Interviewer: What is the target?

Designer: A ribosome-associated protein of the HPF/RaiA family, from Pseudomonadota. The site lies mainly on two helices and their adjoining loops.

Interviewer: The target sequence is: MQVQTNTDSNIQGRESIAEHVEQVLESTLARFRDRITRVEVHLSDVNAGKGGDDDKKAVMEVRPAGAAPTVVSATAGNLRDAIKGAAAKLVSALEHSLGKQSNHHRGPPAPSDPVADVGDEDVGIDAPR

The starting antibody Fv is: VH: QVQLTESGPGLVAPSQSLSITCTVSGFSLTSYSVHWVRQPPGKGLEWLVVIRKKDKKYYNSALKSRLSISKDNSKSQVFLKMNSLQTDDTAMYYCARQAPLSYWGQGTTLTVSS VL: DIELTQSPATLSVTPGDSVSLSCRASQSIDEFVHWYQQKSHESPRLLIKYADESDSGIPSRFSGSGSGTDFTLSINSVETEDFGMYFCQQSFNDPLTFGGGTKLEIK

Predicted complex (target, then binder):
């Protein structure tokens, strides 16, 4: 898995921060490693100098093998939390798109599944524990 | 188990060169960065250099003209060289894995004395 | 270079006391600060990473807080094994830098 991290001009310490992002993603995406070739990360300071509330942003794009790209983003008052938030959303999105079994009650009388397909338009984080 | 072990000459004369080796086990140098840090006797920690897993290198700017770093991934070894040694280079020299530095070697002492 | 100023330089306490160690950065380092313990004749040991995350196996009496420029390591109910040096370190900007350290000693 390759991780490419790009920072805007308002963010210093580019190589140290890129190493941190790689560590976070290698840990959090470990179970998807065989399905992911590249993750692209963009870090920015969306409110440049305005102060603390949600002024850091992390955008993450993953390109699963043989699938459409998945894009997530998070904002936070500091860069570390924006990275952590985006990584969590990325895991949830990949679980939904790559690990989710379809809610189709079909075929063999396998255990019946509830029908919930339409609810997928809700962008809220599914956080199975 | 992750281990780092430093080895070096111990005693070196002024104006000579330091060469110390960090031998690692329990991880691959293609997967983790290695940092060098020194500590003069009774003093604080000074970061020296990192060699990243893709061979990119960043040096302490005050020491950059005297430092070089390299590695041999197949031998699991990282090499630190420092030229033009002076007595204030006397210190314990550590290698450590990747920031935050969660794994440290035991250190090797360098004494620079005539 | 980012300067980290640790205070106090020395902190004398009795086992069972609770203490706070300060690290102040010369410019914002976000939460990219890490705390290390160093006992006599030992290598440094990572305690807290990214301002507030405990490293694996670190006793719960150690905690960290702060963001931006002001950071604190707290030790709740100091034990005899906790005496030694404490360093903060930033990984936000190259070159990486350490604070000057705080010595925690028995009163």
């Amino acid at each position: 898995m390759q991780v490419q991290t790009n920072t805007d001009s308002n963010i210093q310490g580019r190589e140290s921060i890129a190493e941190h992002v790689e560590q976070v993603l290698e840990s959090t995406l470990a179970r998807f490693r065989d399905r992911i070739t590249r993750v692209e990360v963009h870090l920015s300071d969306v409110n440049a100098g305005k102060g603390g509330d949600d002024d850091k942003k992390a955008v993450m794009e993953v390109r699963p093998a043989g699938a459409a790209p998945t894009v997530v983003s998070a904002t936070a008052g500091n860069l570390r939390d924006a990275i952590k938030g985006a990584a969590a959303k990325l895991v949830s999105a990949l679980e939904h798109s790559l690990g989710k079994q379809s809610n189709h009650h079909r075929g063999p009388p396998a255990p019946s599944d509830p029908v919930a397909d339409v609810g997928d338009e809700d962008v809220g984080i599914d956080a199975p524990r | 188990q992750v281990q780092l072990t430093e080895s070096g000459p111990g005693l070196v004369a002024p104006s000579q060169s330091l060469s110390i080796t960090c031998t690692v086990s329990g991880f691959s140098l293609t997967s983790y960065s290695v940092h060098w840090v020194r500590q003069p006797p009774g003093k604080g920690l000074e970061w020296l250099v990192v060699i990243r897993k893709k061979d990119k290198k960043y040096y302490n700017s005050a020491l950059k003209s005297r430092l070089s770093i390299s590695k041999d991934n197949s031998k699991s070894q990282v090499f630190l060289k420092m030229n033009s040694l002076q007595t204030d280079d006397t210190a314990m020299y550590y290698c450590a894995r990747q920031a935050p530095l969660s794994y440290w070697g035991q250190g090797t002492t360098l004494t620079v004395s005539s | 270079d980012i300067e980290l100023t640790q205070s106090p330089a020395t902190l004398s306490v009795t086992p069972g006391d609770s203490v706070s160690l300060s690290c102040r950065a010369s410019q914002s380092i976000d939460e990219f600060v890490h705390w290390y313990q160093q006992k006599s004749h030992e290598s440094p040991r990572l305690l807290i990473k990214y301002a507030d995350e405990s490293d694996s196996g670190i006793p719960s009496r150690f905690s960290g807080s702060g963001s931006g420029t002001d950071f604190t390591l707290s030790i709740n109910s100091v034990e005899t094994e906790d005496f030694g040096m404490y360093f903060c370190q930033q990984s936000f900007n190259d070159p990486l830098t350490f604070g000057g350290g705080t010595k925690l000693e028995i009163k």

Designer: Numbering runs sequentially along each chain. Antibody residues carry HC or LC, for heavy or light chain; unmarked residues are the target's. All structures and binding changes here are computed, not measured.

Interviewer: Take HC Y to L at position 58, LC F to M at 92 and LC N to Y at 93. The originals touch E15, touch I17 and hydrogen-bond to Q12, respectively. How would the interaction change?

Designer: It is predicted to weaken. HC L58 and LC M92 keep their partners, but LC Y93 trades Q12 for R14, and LC D30 loses contacts with L79 and R80. Those losses may explain it.

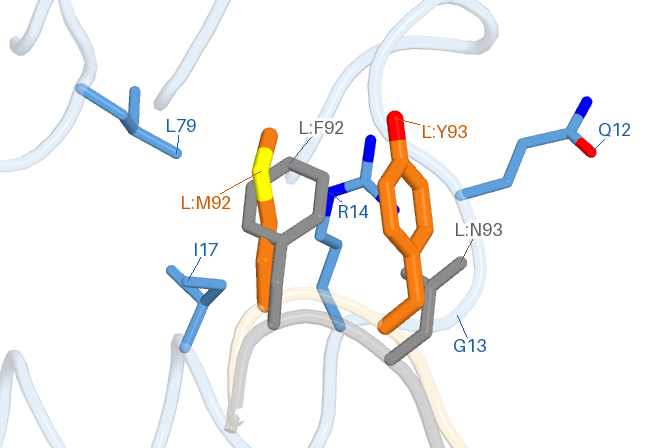
LC F to M at 92 and N to Y at 93 near Q12, R14 and I17, with old side chains gray, new ones orange and target residues blue. These views use one predicted model apiece and draw its polar contacts as dashes; a bond that most other predictions lack is treated as absent in the text.

Interviewer: Does HC Y to H at position 32, which has no steady target contact, make a weaker binder?

Designer: No, predicted binding is about unchanged. Histidine makes no lasting contact either, so the starting design remains the parent sequence.

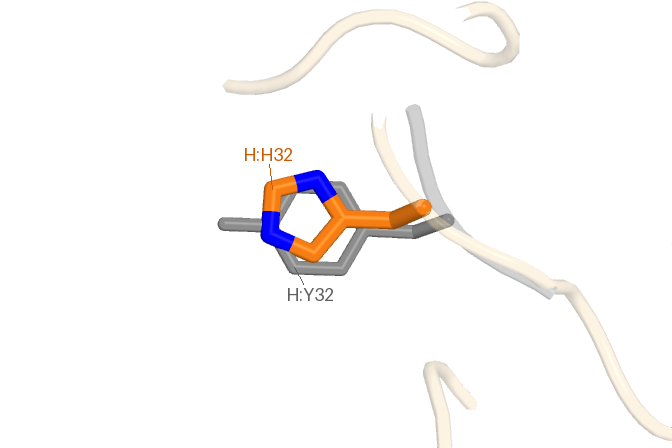
HC Y to H at 32, with no target residue close enough to draw.

Interviewer: HC S33 hydrogen-bonds to E19 and LC N93 to Q12; LC F32 lies against H20 and R80, and LC L96 grazes S16. Do HC S to D at 33, with LC F to L at 32, N to D at 93 and L to Y at 96, improve affinity?

Designer: No, predicted affinity is far poorer, and no reliable pose emerges. Aspartate may repel E19, though no replacement is isolated.

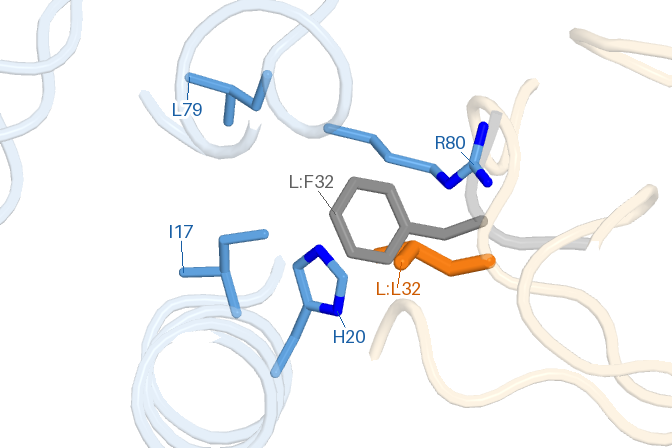
LC F to L at 32 near I17, H20 and R80.

Interviewer: What about HC Y to L at 58 and A to G at 99, with LC Y to S at 50 and F to L at 92? HC Y58 touches E15, HC A99 skims E19 and Q23, LC Y50 meets H20 and R80, and LC F92 meets I17.

Designer: Binding is likely much impaired, and the modelled pose is uncertain. Removing three aromatic rings may leave too little surface against the helices.

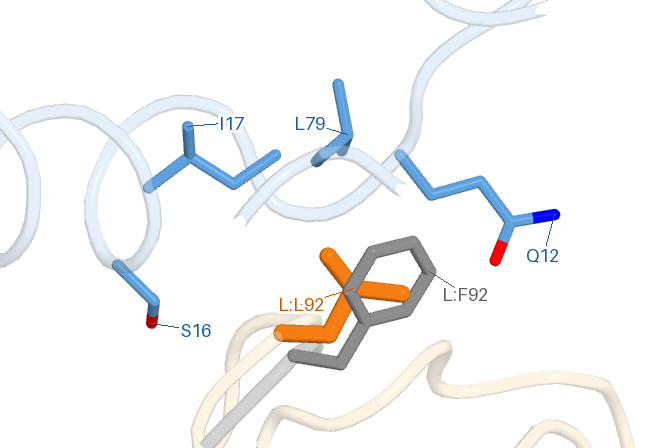
LC F to L at 92 near Q12, S16 and I17.

Interviewer: Imagine only LC E to P at position 53, where glutamate forms a salt bridge with R80. How would affinity compare?

Designer: It is predicted to be comparable, and the parent sequence stays. Proline makes no steady contact, the pose shifts, and HC R52 switches its salt bridge from E19 to E22. The bridge to R80 seems dispensable here.

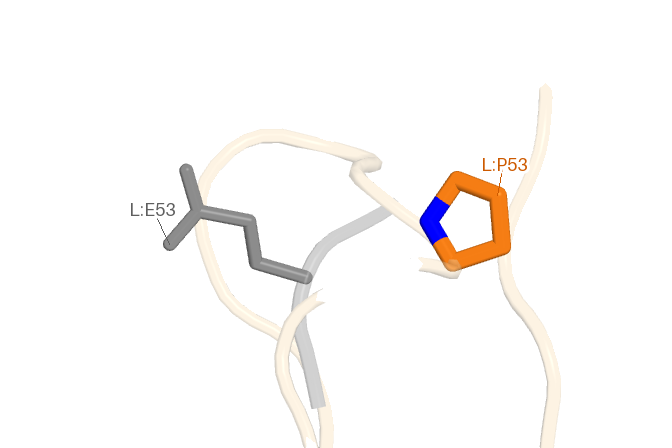
LC E to P at 53, with the old binder overlaid on the new pose and no target residue close enough to draw.

Interviewer: HC K53 pairs with E22 and E26, LC Y50 hydrogen-bonds to H20, and LC F92 touches I17. How would HC K to V at 53, with LC Y to H at 50 and F to H at 92, change things?

Designer: They would greatly weaken predicted binding. The pose moves, valine loses the salt bridges, and LC H92 only brushes I17. LC H50 touches H20 without bonding to it. Lost charge pairing and looser packing probably both matter.

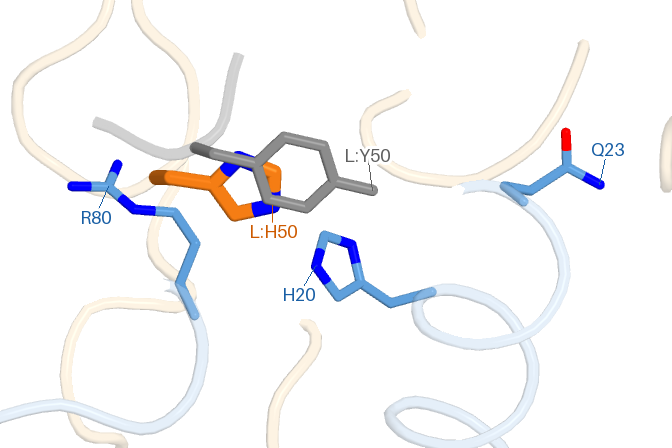
LC Y to H at 50 near H20, Q23 and R80.

Interviewer: On LC, F32 and Y50 contact H20 and R80, while D94 hydrogen-bonds to S16. Do F to I at 32, Y to F at 50 and D to N at 94 weaken binding?

Designer: Yes, greatly, in the prediction. In a shifted pose, LC I32 leaves H20, LC F50 lacks the hydroxyl to bond with it, and LC N94 only grazes E15. Several anchors seem to loosen together.

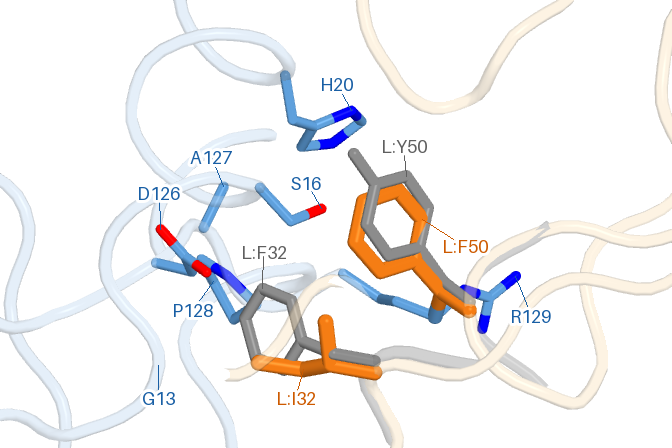
LC Y to F at 50 and F to I at 32 near S16 and H20, with the old binder overlaid on the new pose.

Interviewer: HC R52 touches E15 and pairs with E19, HC A99 skims E19 and Q23, and LC N93 bonds to Q12. Do HC R to Y at 52 and A to N at 99, with LC N to S at 93, improve affinity?

Designer: Yes, predicted affinity is better, and this variant becomes the parent sequence. HC Y52 lies against E15 and E19 and hydrogen-bonds to the S16 backbone. The HC N99 backbone bonds to Q23, while LC S93 hardly engages. The new bonds may outweigh those lost.

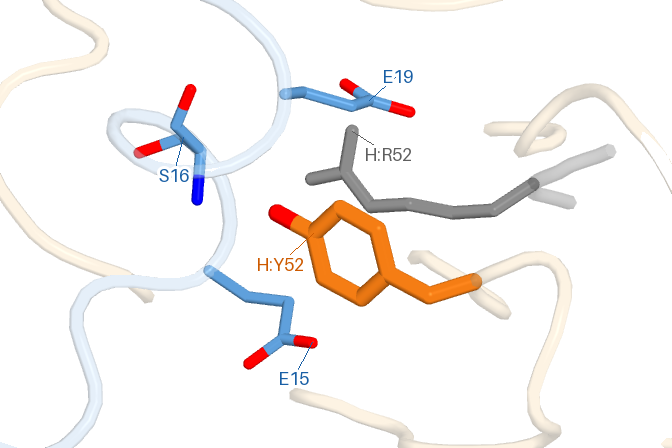
HC R to Y at 52 near E15, S16 and E19.

Interviewer: What is expected from LC Y to A at 50, E to Y at 53, S to G at 91 and D to L at 94? Currently LC Y50 holds H20 and R80, LC E53 pairs with R80, LC S91 bonds to S16, and LC D94 bonds to the E15 and S16 backbone.

Designer: Likely much impaired binding, without a dependable pose. Alanine removes a ring and leucine a polar anchor, either of which could contribute.

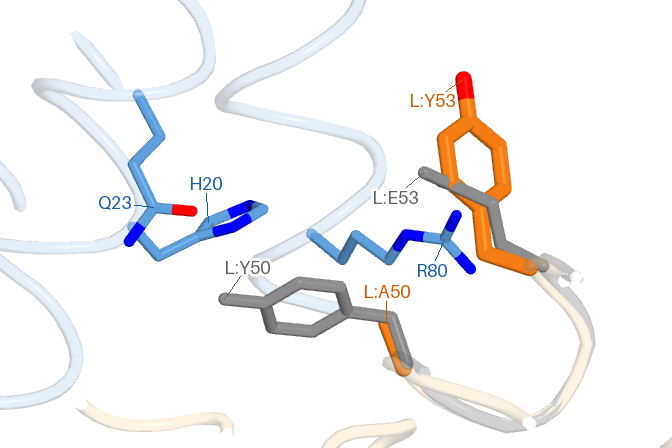
LC Y to A at 50 and E to Y at 53 near H20, Q23 and R80, overlaid on the earlier pose.

Interviewer: Imagine just LC F to Y at position 32, whose ring now rests against I17 and H20. How would affinity compare?

Designer: Predicted affinity is higher, so it is carried forward. Tyrosine keeps those contacts, reaches R80 and hydrogen-bonds to H20. LC Y50 moves its hydrogen bond from H20 to Q23, and LC E53 also pairs with K84. The hydroxyl probably adds a polar partner without sacrificing packing.

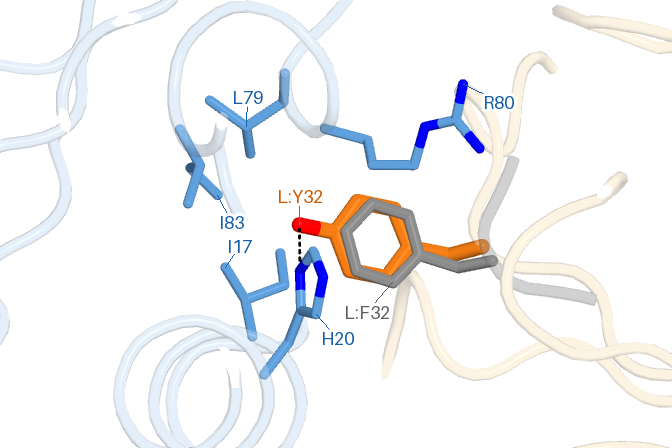
LC F to Y at 32 near I17, H20 and R80.

Interviewer: HC S33 bonds to E19, LC Y32 to H20, and LC E31 and LC D52 pair with R80. How would HC S to F at 33, with LC E to Q at 31, Y to A at 32 and D to S at 52, affect binding?

Designer: They are predicted to weaken it sharply, leaving no trustworthy pose. Losing the tyrosine is a plausible cause, but the bond to E19 and the charges facing R80 go too.

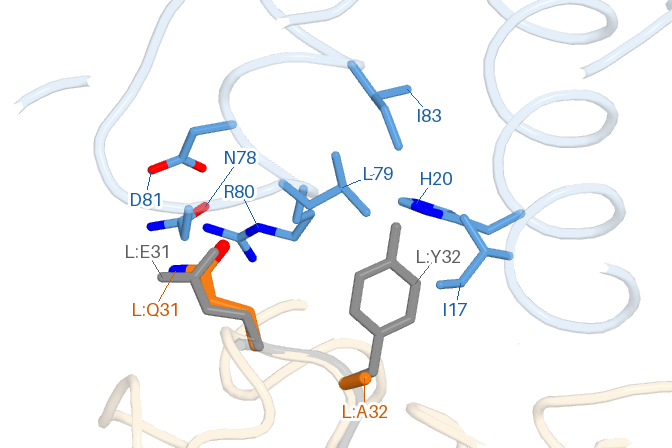
LC Y to A at 32 and E to Q at 31 near H20, N78 and R80, overlaid on the earlier pose.

Interviewer: HC P100 grazes Q23, LC E53 pairs with R80 and K84, and LC F92 touches I17. Do HC P to Q at 100, with LC E to Q at 53 and F to M at 92, make a weaker binder?

Designer: Yes, far weaker as modelled. HC Q100 bonds to Q23, but the pose shifts, the LC E53 salt bridges vanish, and LC M92 leaves I17 for Q12 and G13. Since proline was tolerated at LC 53, lost charge may not be the whole explanation.

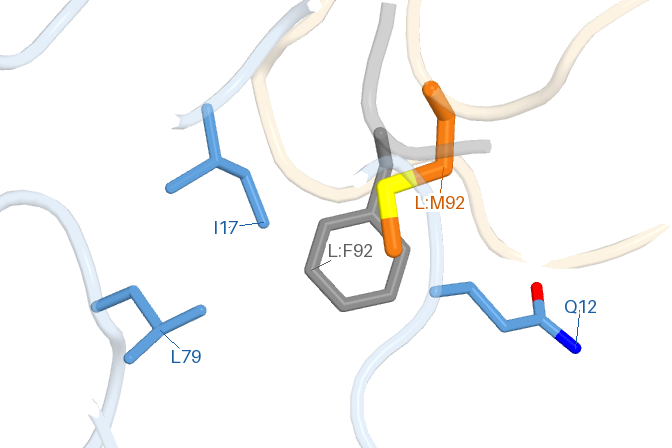
LC F to M at 92 near Q12, I17 and L79.

Interviewer: Do HC Y to W at 52, with LC Y to F at 32, Y to R at 50 and L to F at 96, improve affinity? HC Y52 covers E15 and E19, both LC tyrosines meet H20 and R80, and LC L96 skims S16.

Designer: No, predicted affinity is far poorer, with the pose unresolved. This removes the helpful hydroxyl at LC 32, and arginine may repel R80.

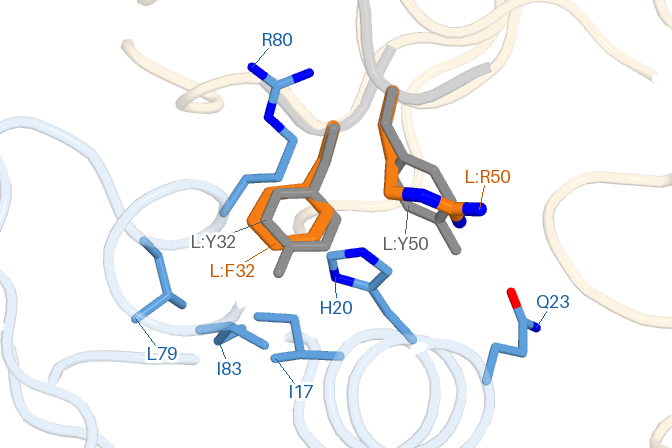
LC Y to F at 32 and Y to R at 50 near H20, Q23 and R80, overlaid on the earlier pose.

Interviewer: What is expected from HC S to R at 31, with LC E to A at 31, S to T at 93 and P to V at 95? LC E31 bonds to N78 and pairs with R80, close to D81. LC S93 brushes Q12 and G13; the others lack steady contacts.

Designer: Binding is likely improved, making this the parent sequence. LC A31 still touches R80, LC T93 rests against Q12, and LC D94 gains a bond to the R14 backbone. HC R31 and LC V95 make no steady contact. Relieving repulsion from D81 may help, though no replacement can be credited alone.

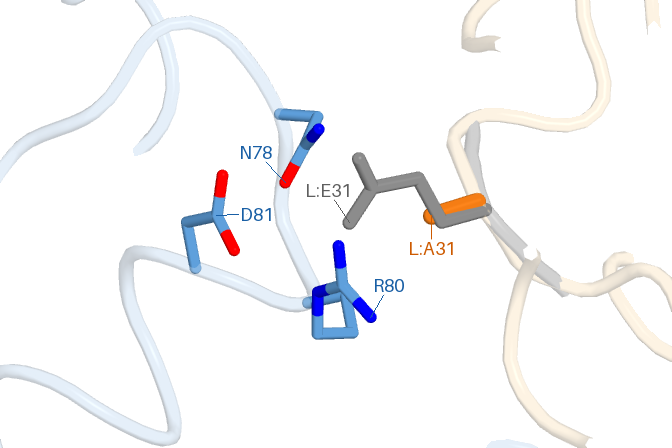
LC E to A at 31 near N78, R80 and D81.

Interviewer: Imagine HC Y to H at 52, with LC D to S at 30 and D to Y at 94. HC Y52 covers E15 and E19. LC D30 bonds to the L79 and R80 backbone, and LC D94 to that of R14 through S16. How would affinity compare?

Designer: It is predicted to be far lower. The pose shifts, and HC H52 and LC S30 retain only glancing contacts. LC Y94 bonds to E19, but the backbone bonds disappear. Aspartates probably suit these spots because helix starts expose backbone NH groups.

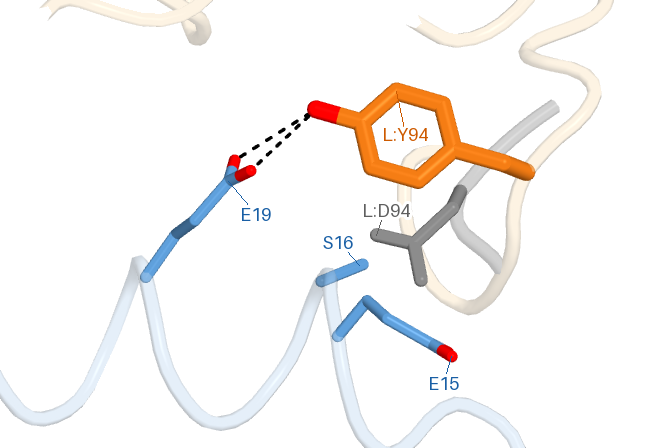
LC D to Y at 94 near E15, S16 and E19, with the old binder overlaid on the new pose.

Interviewer: Which design comes out best?

Designer: The current parent sequence, predicted to bind far better than the start, with a confident interface: VH: QVQLTESGPGLVAPSQSLSITCTVSGFSLTRYSVHWVRQPPGKGLEWLVVIYKKDKKYYNSALKSRLSISKDNSKSQVFLKMNSLQTDDTAMYYCARQNPLSYWGQGTTLTVSS VL: DIELTQSPATLSVTPGDSVSLSCRASQSIDAYVHWYQQKSHESPRLLIKYADESDSGIPSRFSGSGSGTDFTLSINSVETEDFGMYFCQQSFTDVLTFGGGTKLEIK

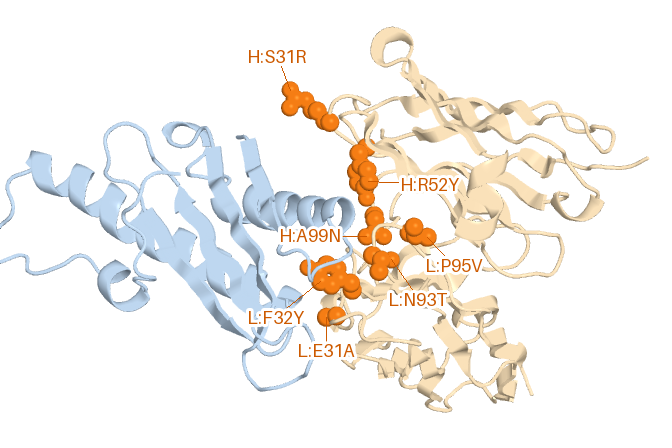
The final complex, with the target pale blue, the binder pale orange and side chains that differ from the start as orange spheres.

Interviewer: What does this target want from a binder?

Designer: The predictions favor aromatic rings along the first helix: tyrosine at HC 52 against E15 and E19, tyrosines at LC 32 and 50 around H20, and phenylalanine at LC 92 against I17. LC Y32 has the clearest support, having been tried alone.

They also favor aspartates at LC 30 and 94 for the target's backbone, serine at HC 33 for E19, lysine at HC 53 for E22, and acidic residues at LC 52 and 53 facing R80, though the latter seems less essential. A small neutral residue suits LC 31 near D81. They argue against shrinking the rings, removing the backbone-binding aspartates, or placing like charges beside E19 or R80, with the caution that these lessons come from combined replacements.